The target is the transcriptional regulator SlyA, from Gammaproteobacteria.

Target sequence: MTIETNLEKMERLTSKVWRSYNKEDPLGHLSFNEYDYLKAIQSSAEPIRLTDLAKELEVSKPSATNMVKRLERKGLVKRLSCTEDARSKRVTLTEKSRLPLASEAEIYSVVADKLRIHLNEQEFALLDTLLTKALR

Starting antibody Fv, numbered sequentially along each chain: VH: EVQLVQSGAEVKKPGASVKVSCKASGYRTNLFRIHWVRQAPGQGLEWIGGITPYVGAAIYRRKFQGRVTMTADTSTSTVYMELSSLRSEDTAVYYCARILLYAFFYWGQGTLVTVSS VL: DVQVTQSPSSLSASVGDRVTITCRSSQSLLTSNNINLLSWYLHKPGKAPQLLIYEGAYRRSGVPDRFSGSGSGTDFTLTISSLQPEDFATYYCMQTYSYRLTFGQGTKVEIK

The predicted pose of the binder on its target:
């Protein structure tokens, strides 16, 4: 028994939950590139600056600007103005994109519940602590 | 549209058990956790526990451990909460609710359970 | 276990008043993905609770603009900018950071 085998088992479990989830996906028509932008914006605690978004996705600022405009036309993001710098824009998700993306995060709650079946509270808390440390 | 429809009001004697149902309809009804929350007269909201139908796993508030059992029937998209050894302080409105975005976006209509002699 | 405590327990206010309710957590509710796992609810007798604010600050669709949430980590605030007659109710915060969920004790907002 190795950690590699356990990682494979985790991937198979996650994939099974994803297949059940994907039967109804309101964001299923987006390109992978469009989807990656939404995920990058989602991961920011605050509305993200276009320059930071471009850096995170390793694209040029003009490319990021064009994609954000497209996503805004689709109603999936909103640009916010900075009062101190009119050319500095921040980007956040709308509820139209936030809700489906949050449902994806809930997949991992289901996977976590599967692990919790076989662990007591102390064991599960330790697992979470060790994973947090290892995945820094 | 997600909807949660609960079973009707119940009147029980102390020492009996009650089983309240919550039927889910709409989007991904069997995948995500369904929770139970109650409010006794003059009291605040109290979380009782939750069940994930896809897994069949339940988590209970420690206070209810040993008295509550939650089960799911995925063929009917229905979850159940059974509370045993009823006392008068268990008189409350019981709600089922579903998490989305780490908050209760969807609530059942509530089920009044009255425990009286 | 994660505890959340509301302040005040009750308040009296008039229509048009600005109302502020606070919720303090025994530990940070901010995830490693920078999400605050705190939500706010309105509850009236005879009706199911209503979600107002999720993830600390996001207003649910259909909730009036006068409701706003702020704060992060351990300290959160619900603000009603101009109280309306339908806002007299009990308000609850709730944490979802732990798999065992916890409501605050509630804040009753009464007409003055």
């Amino acid at each position: 028994m190795t950690i590699e085998t356990n990682l494979e088992k985790m991937e198979r479990l996650t994939s099974k939950v994803w297949r059940s989830y994907n039967k109804e996906d309101p964001l299923g028509h987006l390109s992978f590139n469009e989807y990656d932008y939404l995920k990058a914006i989602q991961s920011s605690a605050e509305p993200i600056r276009l320059t930071d978004l471009a850096k995170e996705l390793e694209v040029s600022k003009p490319s990021a600007t064009n994609m954000v405009k497209r996503l805004e036309r689709k109603g999936l993001v909103k640009r916010l103005s900075c009062t101190e710098d009119a050319r500095s824009k921040r980007v956040t998700l709308t509820e139209k994109s936030r809700l489906p993306l949050a449902s994806e995060a809930e997949i991992y709650s289901v996977v976590a519940d599967k692990l919790r079946i076989h662990l007591n509270e102390q064991e599960f808390a330790l697992l979470d602590t060790l994973l947090t440390k290892a995945l820094r | 549209e997600v909807q949660l429809v609960q079973s009707g009001a119940e009147v029980k004697k102390p020492g009996a058990s009650v089983k309240v149902s919550c039927k889910a309809s709409g989007y991904r009804t069997n995948l995500f956790r369904i929770h139970w929350v109650r409010q006794a007269p003059g009291q605040g909201l109290e979380w009782i526990g939750g069940i994930t139908p896809y897994v069949g796993a339940a988590i209970y508030r420690r206070k209810f451990q040993g008295r509550v059992t939650m089960t799911a029937d995925t063929s009917t998209s229905t979850v159940y909460m059974e509370l045993s050894s009823l006392r008068s302080e268990d008189t409350a409105v019981y709600y089922c609710a579903r998490i989305l975005l780490y908050a209760f976006f969807y609530w059942g209509q509530g089920t009044l359970v009255t425990v009286s002699s | 276990d994660v505890q959340v405590t509301q302040s005040p327990s009750s308040l009296s206010a008039s229509v048009g008043d600005r109302v502020t309710i606070t919720c303090r957590s025994s530990q940070s509710l901010l995830t490693s993905n920078n999400i605050n796992l705190l939500s706010w609810y309105l509850h009236k007798p005879g009706k199911a609770p209503q979600l107002l604010i999720y993830e600390g600050a996001y207003r649910r669709s259909g909730v009036p603009d006068r409701f706003s949430g702020s704060g992060s980590g351990t300290d959160f605030t619900l603000t009603i900018s101009s109280l309306q007659p339908e806002d007299f109710a009990t308000y609850y915060c709730m944490q979802t950071y732990s798999y065992r969920l916890t409501f605050g004790q509630g804040t009753k907002v009464e007409i003055k």

All structures and binding changes here are computed predictions, unconfirmed by measurement.

Heavy Y54 rests against SlyA's V17 and V110, while light Y99 touches SlyA's R116 and hydrogen-bonds to its E121. Would heavy Y54->W + light Y99->F compromise the binder's hold? Probably not: the predicted hold is about the same, so the starting design remains the parent sequence. The tryptophan keeps both valine contacts and adds a hydrogen bond to target S20, while the phenylalanine, lacking a hydroxyl, loses target E121. The two effects may cancel, or both may be small.

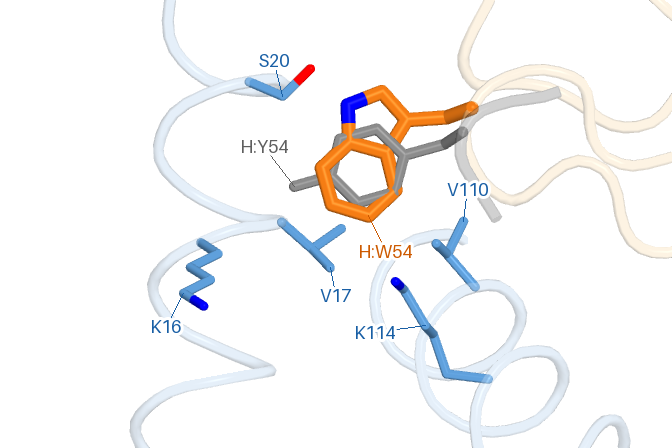
Heavy Y54->W, with the old side chain gray, the new one orange and target residues, including V17, S20 and V110, blue. Dashes in these pictures mark polar contacts in a single prediction; the text goes by what most predictions agree on, which may be fewer bonds.

Heavy L100, in CDR-H3, lies against SlyA's L99 and S103. Does heavy L100->G tend to improve or spoil binding? It greatly improves predicted binding, and this variant becomes the parent sequence. Glycine only grazes target L99 and E106, but heavy Y27 now reaches target P26, and heavy Y54 gains target S20 and a hydrogen bond to the K16 backbone. Although some contacts are lost elsewhere, removing the side chain may let the antibody settle better against the helix.

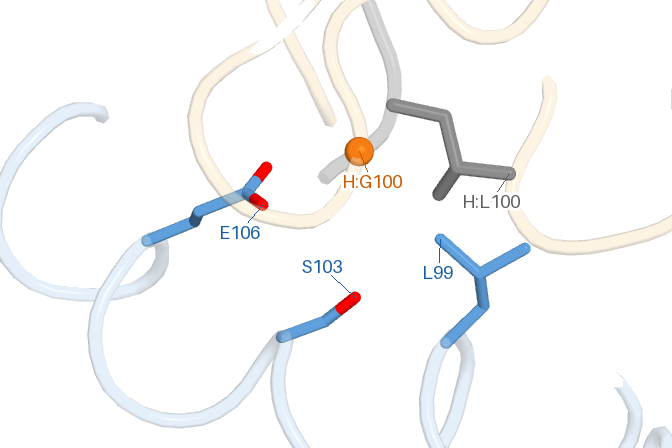
Heavy L100->G beside target L99, S103 and E106.

Heavy Y27 now touches SlyA's P26 and P100, and light R60 forms a salt bridge with its E95. How is binding affected by heavy Y27->R + light R60->K? Negatively, in the prediction, so both swaps are dropped. The new arginine keeps only target P26, and the shorter lysine hardly reaches target E95. Losing either the aromatic ring or the salt bridge could be responsible.

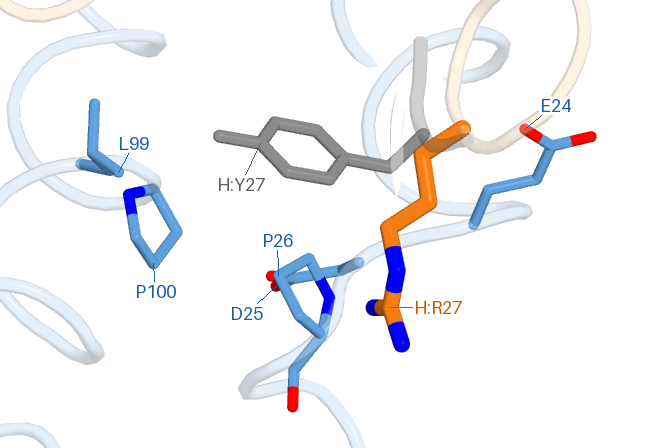
Heavy Y27->R near target E24, P26 and P100.

Heavy Y106, at the end of CDR-H3, only brushes SlyA's L99. Would heavy Y106->N bind less well than the parent sequence? Yes, it is predicted to, and it is set aside. The asparagine has no lasting target contact, and despite gains elsewhere, heavy F32 loses target Y21, E106 and V110. The tyrosine may work indirectly, by supporting the neighboring loops.

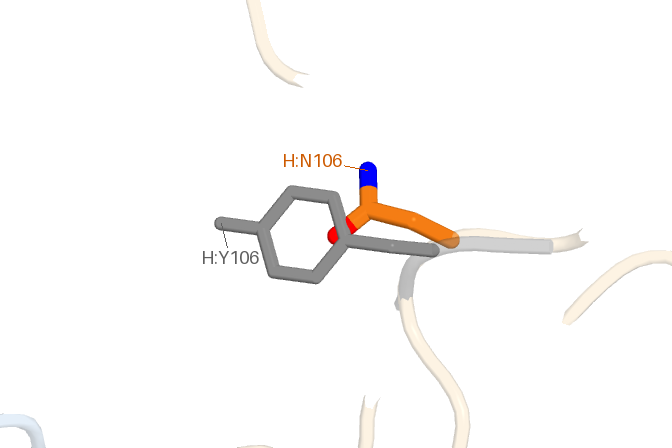
Heavy Y106->N, with the old binder laid onto the new pose and no target residue close enough to draw.

Heavy F105 sits against SlyA's E95 and L99, and light Y99 still meets its R116 and E121. Would heavy F105->A + light Y99->D loosen the hold? Unlikely: the modelled hold tightens, and both swaps join the parent sequence. The aspartate forms a salt bridge with target R116. The alanine makes no steady contact, but heavy I99 gains target E106 and heavy L101 gains target E95. Charge pairing, a less crowded CDR-H3 or both could explain the gain.

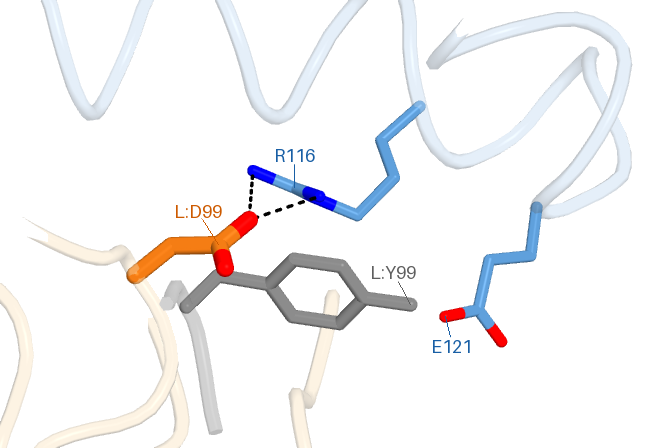
Light Y99->D with target R116 and E121.

Heavy R28 touches SlyA's Y21 and E24 and hydrogen-bonds to the Y21 backbone, while light R100 pairs with target E121. Does heavy R28->S + light R100->Q help or hurt? It seems to do neither in the prediction, and the parent sequence stands. The serine's backbone hydrogen-bonds to target E24, and the glutamine gives up the salt bridge. New hydrophobic contacts, heavy L31 with target V17 and heavy A57 with target I117, may compensate.

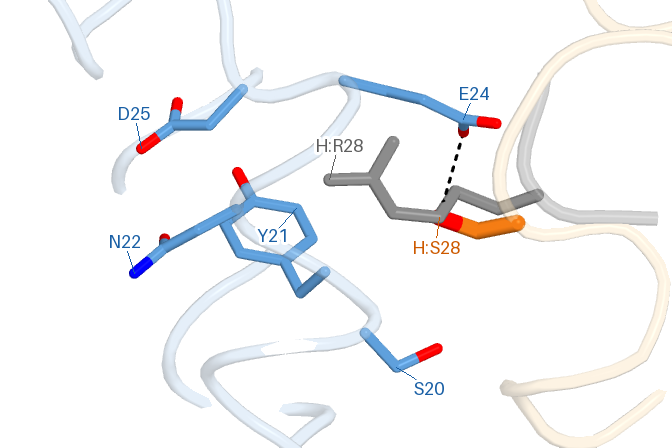
Heavy R28->S near target Y21 and E24.

Heavy L101 nestles among SlyA's E95, R98 and L99. What does heavy L101->I do to binding? Predicted binding becomes far worse, so leucine stays. The isoleucine touches target L99 and A102, its backbone bonds to target E106, and heavy F32 loses target S103 and I107. Isoleucine is the same size as leucine but branches closer to the backbone, which may push the loop into a poorer position.

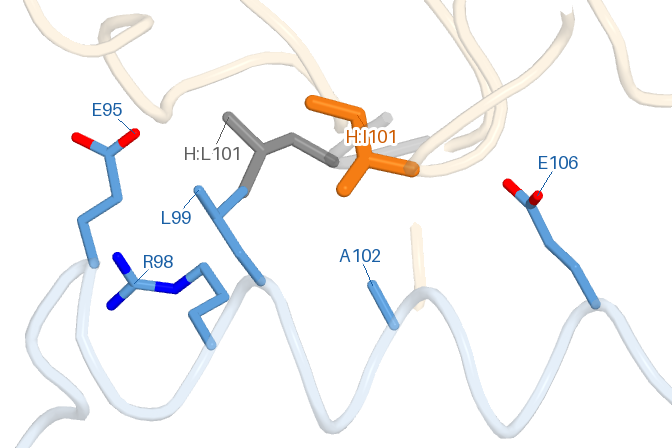
Heavy L101->I among target E95, R98, L99, A102 and E106.

Would heavy L101->T, replacing that same leucine beside SlyA's E95, R98 and L99, bind less well than the parent sequence? Yes, far less well by prediction, and it is discarded. The complex cannot be modelled reliably, so contacts offer no explanation. Threonine shares isoleucine's early branch and is also smaller and more polar, any of which might matter.

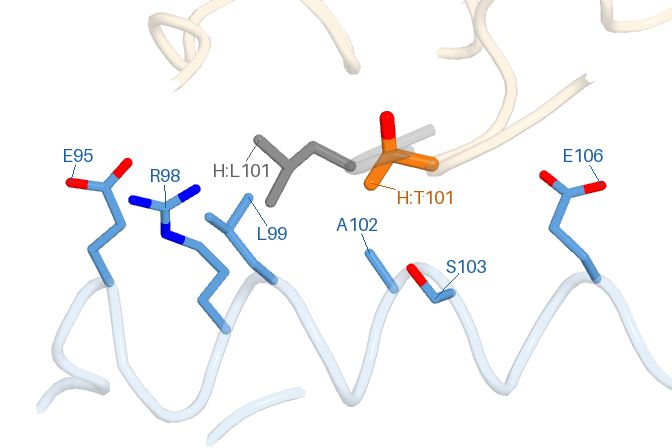
Heavy L101->T with target E95, R98, L99 and A102.

Heavy Y27 touches SlyA's E24 and P26 and bonds to the E24 backbone, while light Y58 lies against target R98 and hydrogen-bonds to it. Would heavy Y27->L + light Y58->W weaken the grip? It is expected to stay about the same, and neither swap is kept. Both hydrogen bonds go, but the leucine still touches target E24 and the tryptophan target R98, suggesting that packing can suffice here.

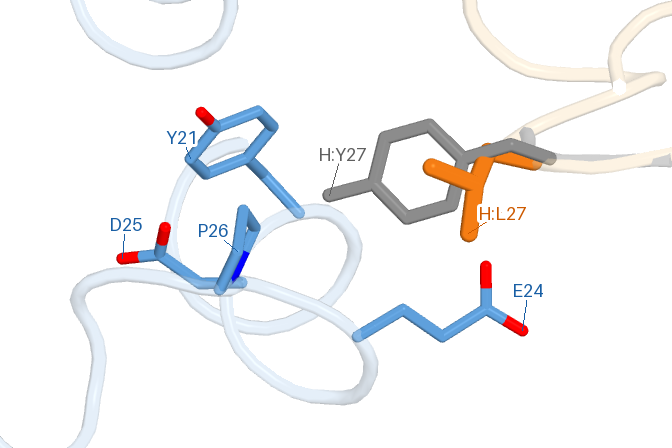
Heavy Y27->L beside target Y21, E24 and P26.

Light S61 bonds through its backbone to SlyA's E95, and light D99 holds the salt bridge to its R116. Does light S61->D + light D99->F improve or spoil binding? Neither, as computed, so the parent sequence is unchanged. The new aspartate keeps the backbone bond despite the like charge of target E95, and the phenylalanine leans on target R116. The salt bridge therefore looks replaceable.

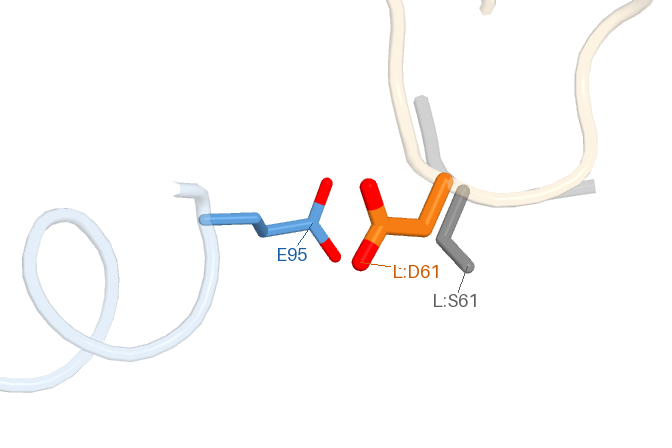
Light S61->D next to target E95.

Light N34, in CDR-L1, hydrogen-bonds to the backbone of SlyA's S43 and touches its A45. How is binding affected by light N34->I? It isn't, really, according to the prediction, and asparagine stays. Isoleucine keeps the contact with target A45 but cannot make the hydrogen bond, which apparently contributes little.

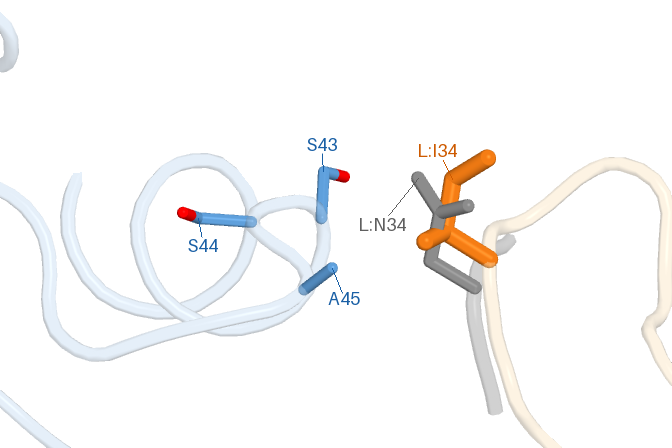
Light N34->I alongside target S43, S44 and A45.

Heavy T52, in CDR-H2, touches SlyA's V110 and hydrogen-bonds to its D113. Would heavy T52->L be a weaker binder than the parent sequence? Yes, it is modelled as weaker and is not kept. Leucine contacts both target residues but has no hydroxyl to offer, and several CDR-H1 contacts slip. A small polar side chain probably suits the charged aspartate better than a larger greasy one.

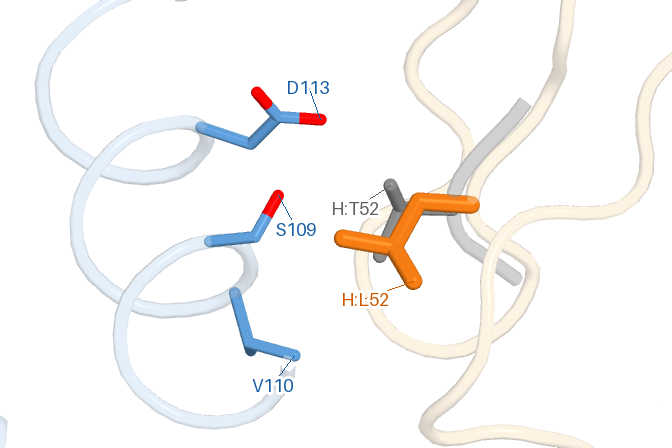
Heavy T52->L facing target S109, V110 and D113.

Heavy Y102 hydrogen-bonds to SlyA's Q42 and covers its A102 and A105. Would heavy Y102->N compromise the hold? Unlikely: the predicted hold is much the same, and the parent sequence carries on. Asparagine only skims the two alanines, and light E55 loses its salt bridge to target R98. The contacts do not explain why these losses are tolerated.

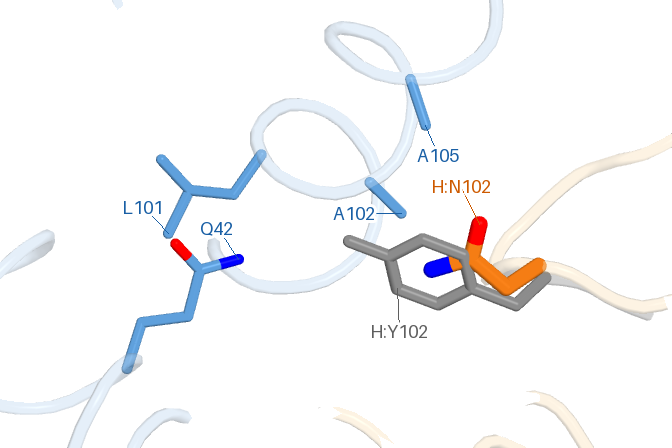
Heavy Y102->N near target Q42, A102 and A105.

Heavy L31 rests on SlyA's Y21, and heavy L101 on its E95, R98 and L99. Does heavy L31->V + heavy L101->V help or harm binding? It badly harms predicted binding, so both leucines stay. Heavy V31 makes only glancing contact with target S20 and V110, and heavy V101 shifts to target A102 and S103. Either swap could contribute, though valine branches early, like the isoleucine and threonine that fare poorly at heavy position 101.

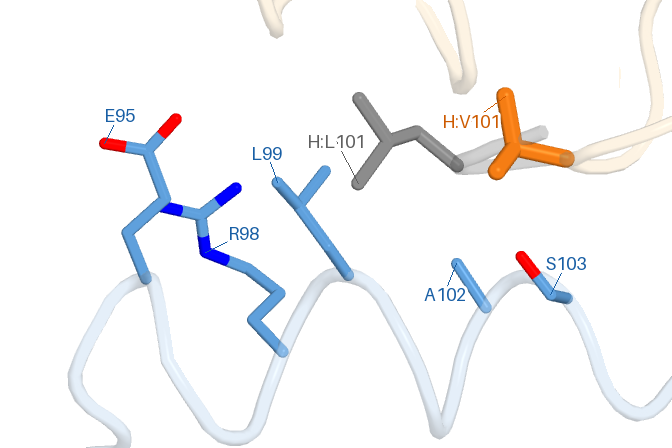
Heavy L101->V among target E95, R98, L99, A102 and S103.

Heavy G100 and heavy Y106 each just brush SlyA's L99. How does binding respond to heavy G100->W + heavy Y106->W? The prediction is far worse, and the pair is dropped. No trustworthy bound arrangement emerges. Crowding at heavy position 100 would fit glycine's advantage over leucine, but the two swaps cannot be separated.

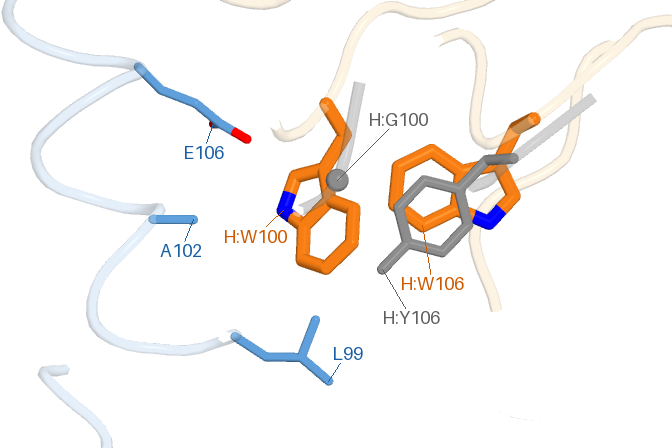
Heavy G100->W + heavy Y106->W with target L99, A102 and E106.

Heavy R28 still lies along SlyA's Y21 and E24, and light D99 pairs with its R116. Would heavy R28->A + light D99->V bind less well than the parent sequence? No, it is predicted to bind better, and both swaps are carried forward. The alanine's backbone hydrogen-bonds to target E24, while the valine scarcely meets target R116. The contacts do not readily explain the gain. Perhaps one or both charged side chains cost more to pull out of water than their interactions repay.

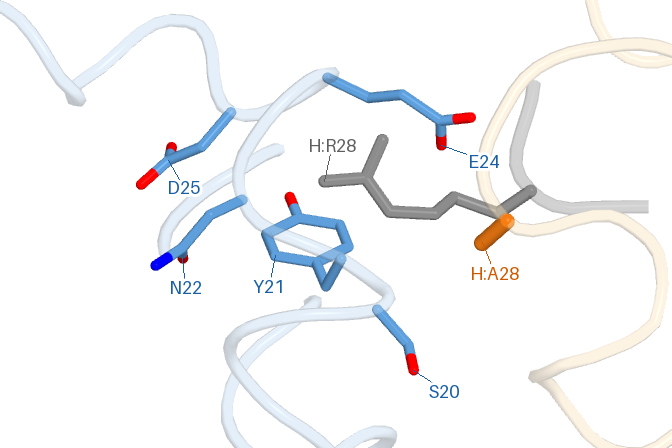
Heavy R28->A beside target Y21 and E24.

Heavy F32 fits among SlyA's Y21, S103, E106 and I107, and light N34 meets its S43 and A45. Would heavy F32->K + light N34->T loosen the hold? Yes, the computed hold weakens, and neither swap is kept. Threonine preserves the asparagine's contacts. Lysine gains a hydrogen bond to target S103 and a salt bridge with target E106 but leaves target Y21 and I107, so lost aromatic packing is the likelier cause.

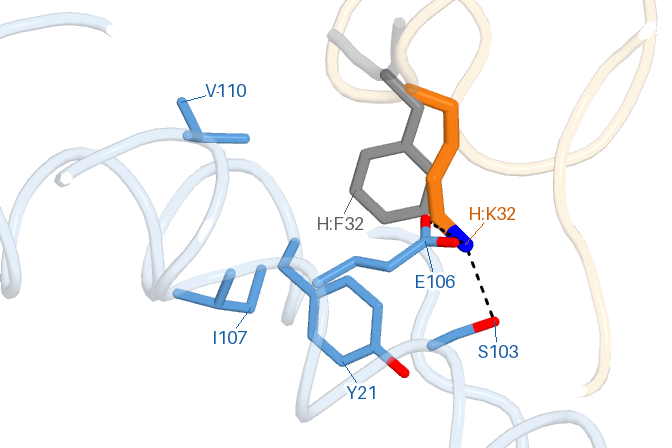
Heavy F32->K among target Y21, S103, E106 and I107.

The best design overall carries heavy R28->A + heavy L100->G + heavy F105->A + light Y99->V. It is predicted to bind far better than the start, with a confidently modelled interface.

Final sequence: VH: EVQLVQSGAEVKKPGASVKVSCKASGYATNLFRIHWVRQAPGQGLEWIGGITPYVGAAIYRRKFQGRVTMTADTSTSTVYMELSSLRSEDTAVYYCARIGLYAFAYWGQGTLVTVSS VL: DVQVTQSPSSLSASVGDRVTITCRSSQSLLTSNNINLLSWYLHKPGKAPQLLIYEGAYRRSGVPDRFSGSGSGTDFTLTISSLQPEDFATYYCMQTYSVRLTFGQGTKVEIK

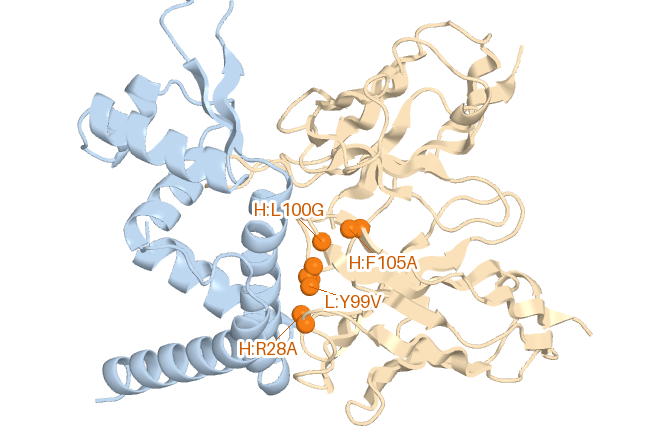
The whole final complex, with SlyA pale blue, the binder pale orange and the side chains that differ from the start as orange spheres.

Against SlyA, the predictions favor a CDR-H3 shaped to the helix that carries target E95 through E106. The clearest preferences are glycine at heavy position 100 and leucine at heavy position 101, where it meets target E95, R98 and L99. They also favor a small hydrogen-bonding side chain at heavy 52, facing target D113, and tyrosine at heavy 106, probably as a support. Paired swaps suggest, less firmly, an aromatic ring at heavy 32 against target Y21 and I107, alanines at heavy 28 and 105, and valine at light 99.

Around this core, the best model keeps salt bridges from heavy R33 to target D113, from light R60 to target E95, and from heavy R62 and light R100 to target E121, though none is tested alone. Light 34 and heavy 102 appear more forgiving. The predictions argue against bulk at heavy 100, early branching at heavy 101, a larger hydrophobic residue at heavy 52 and, probably, trading the ring at heavy 32 for a charge.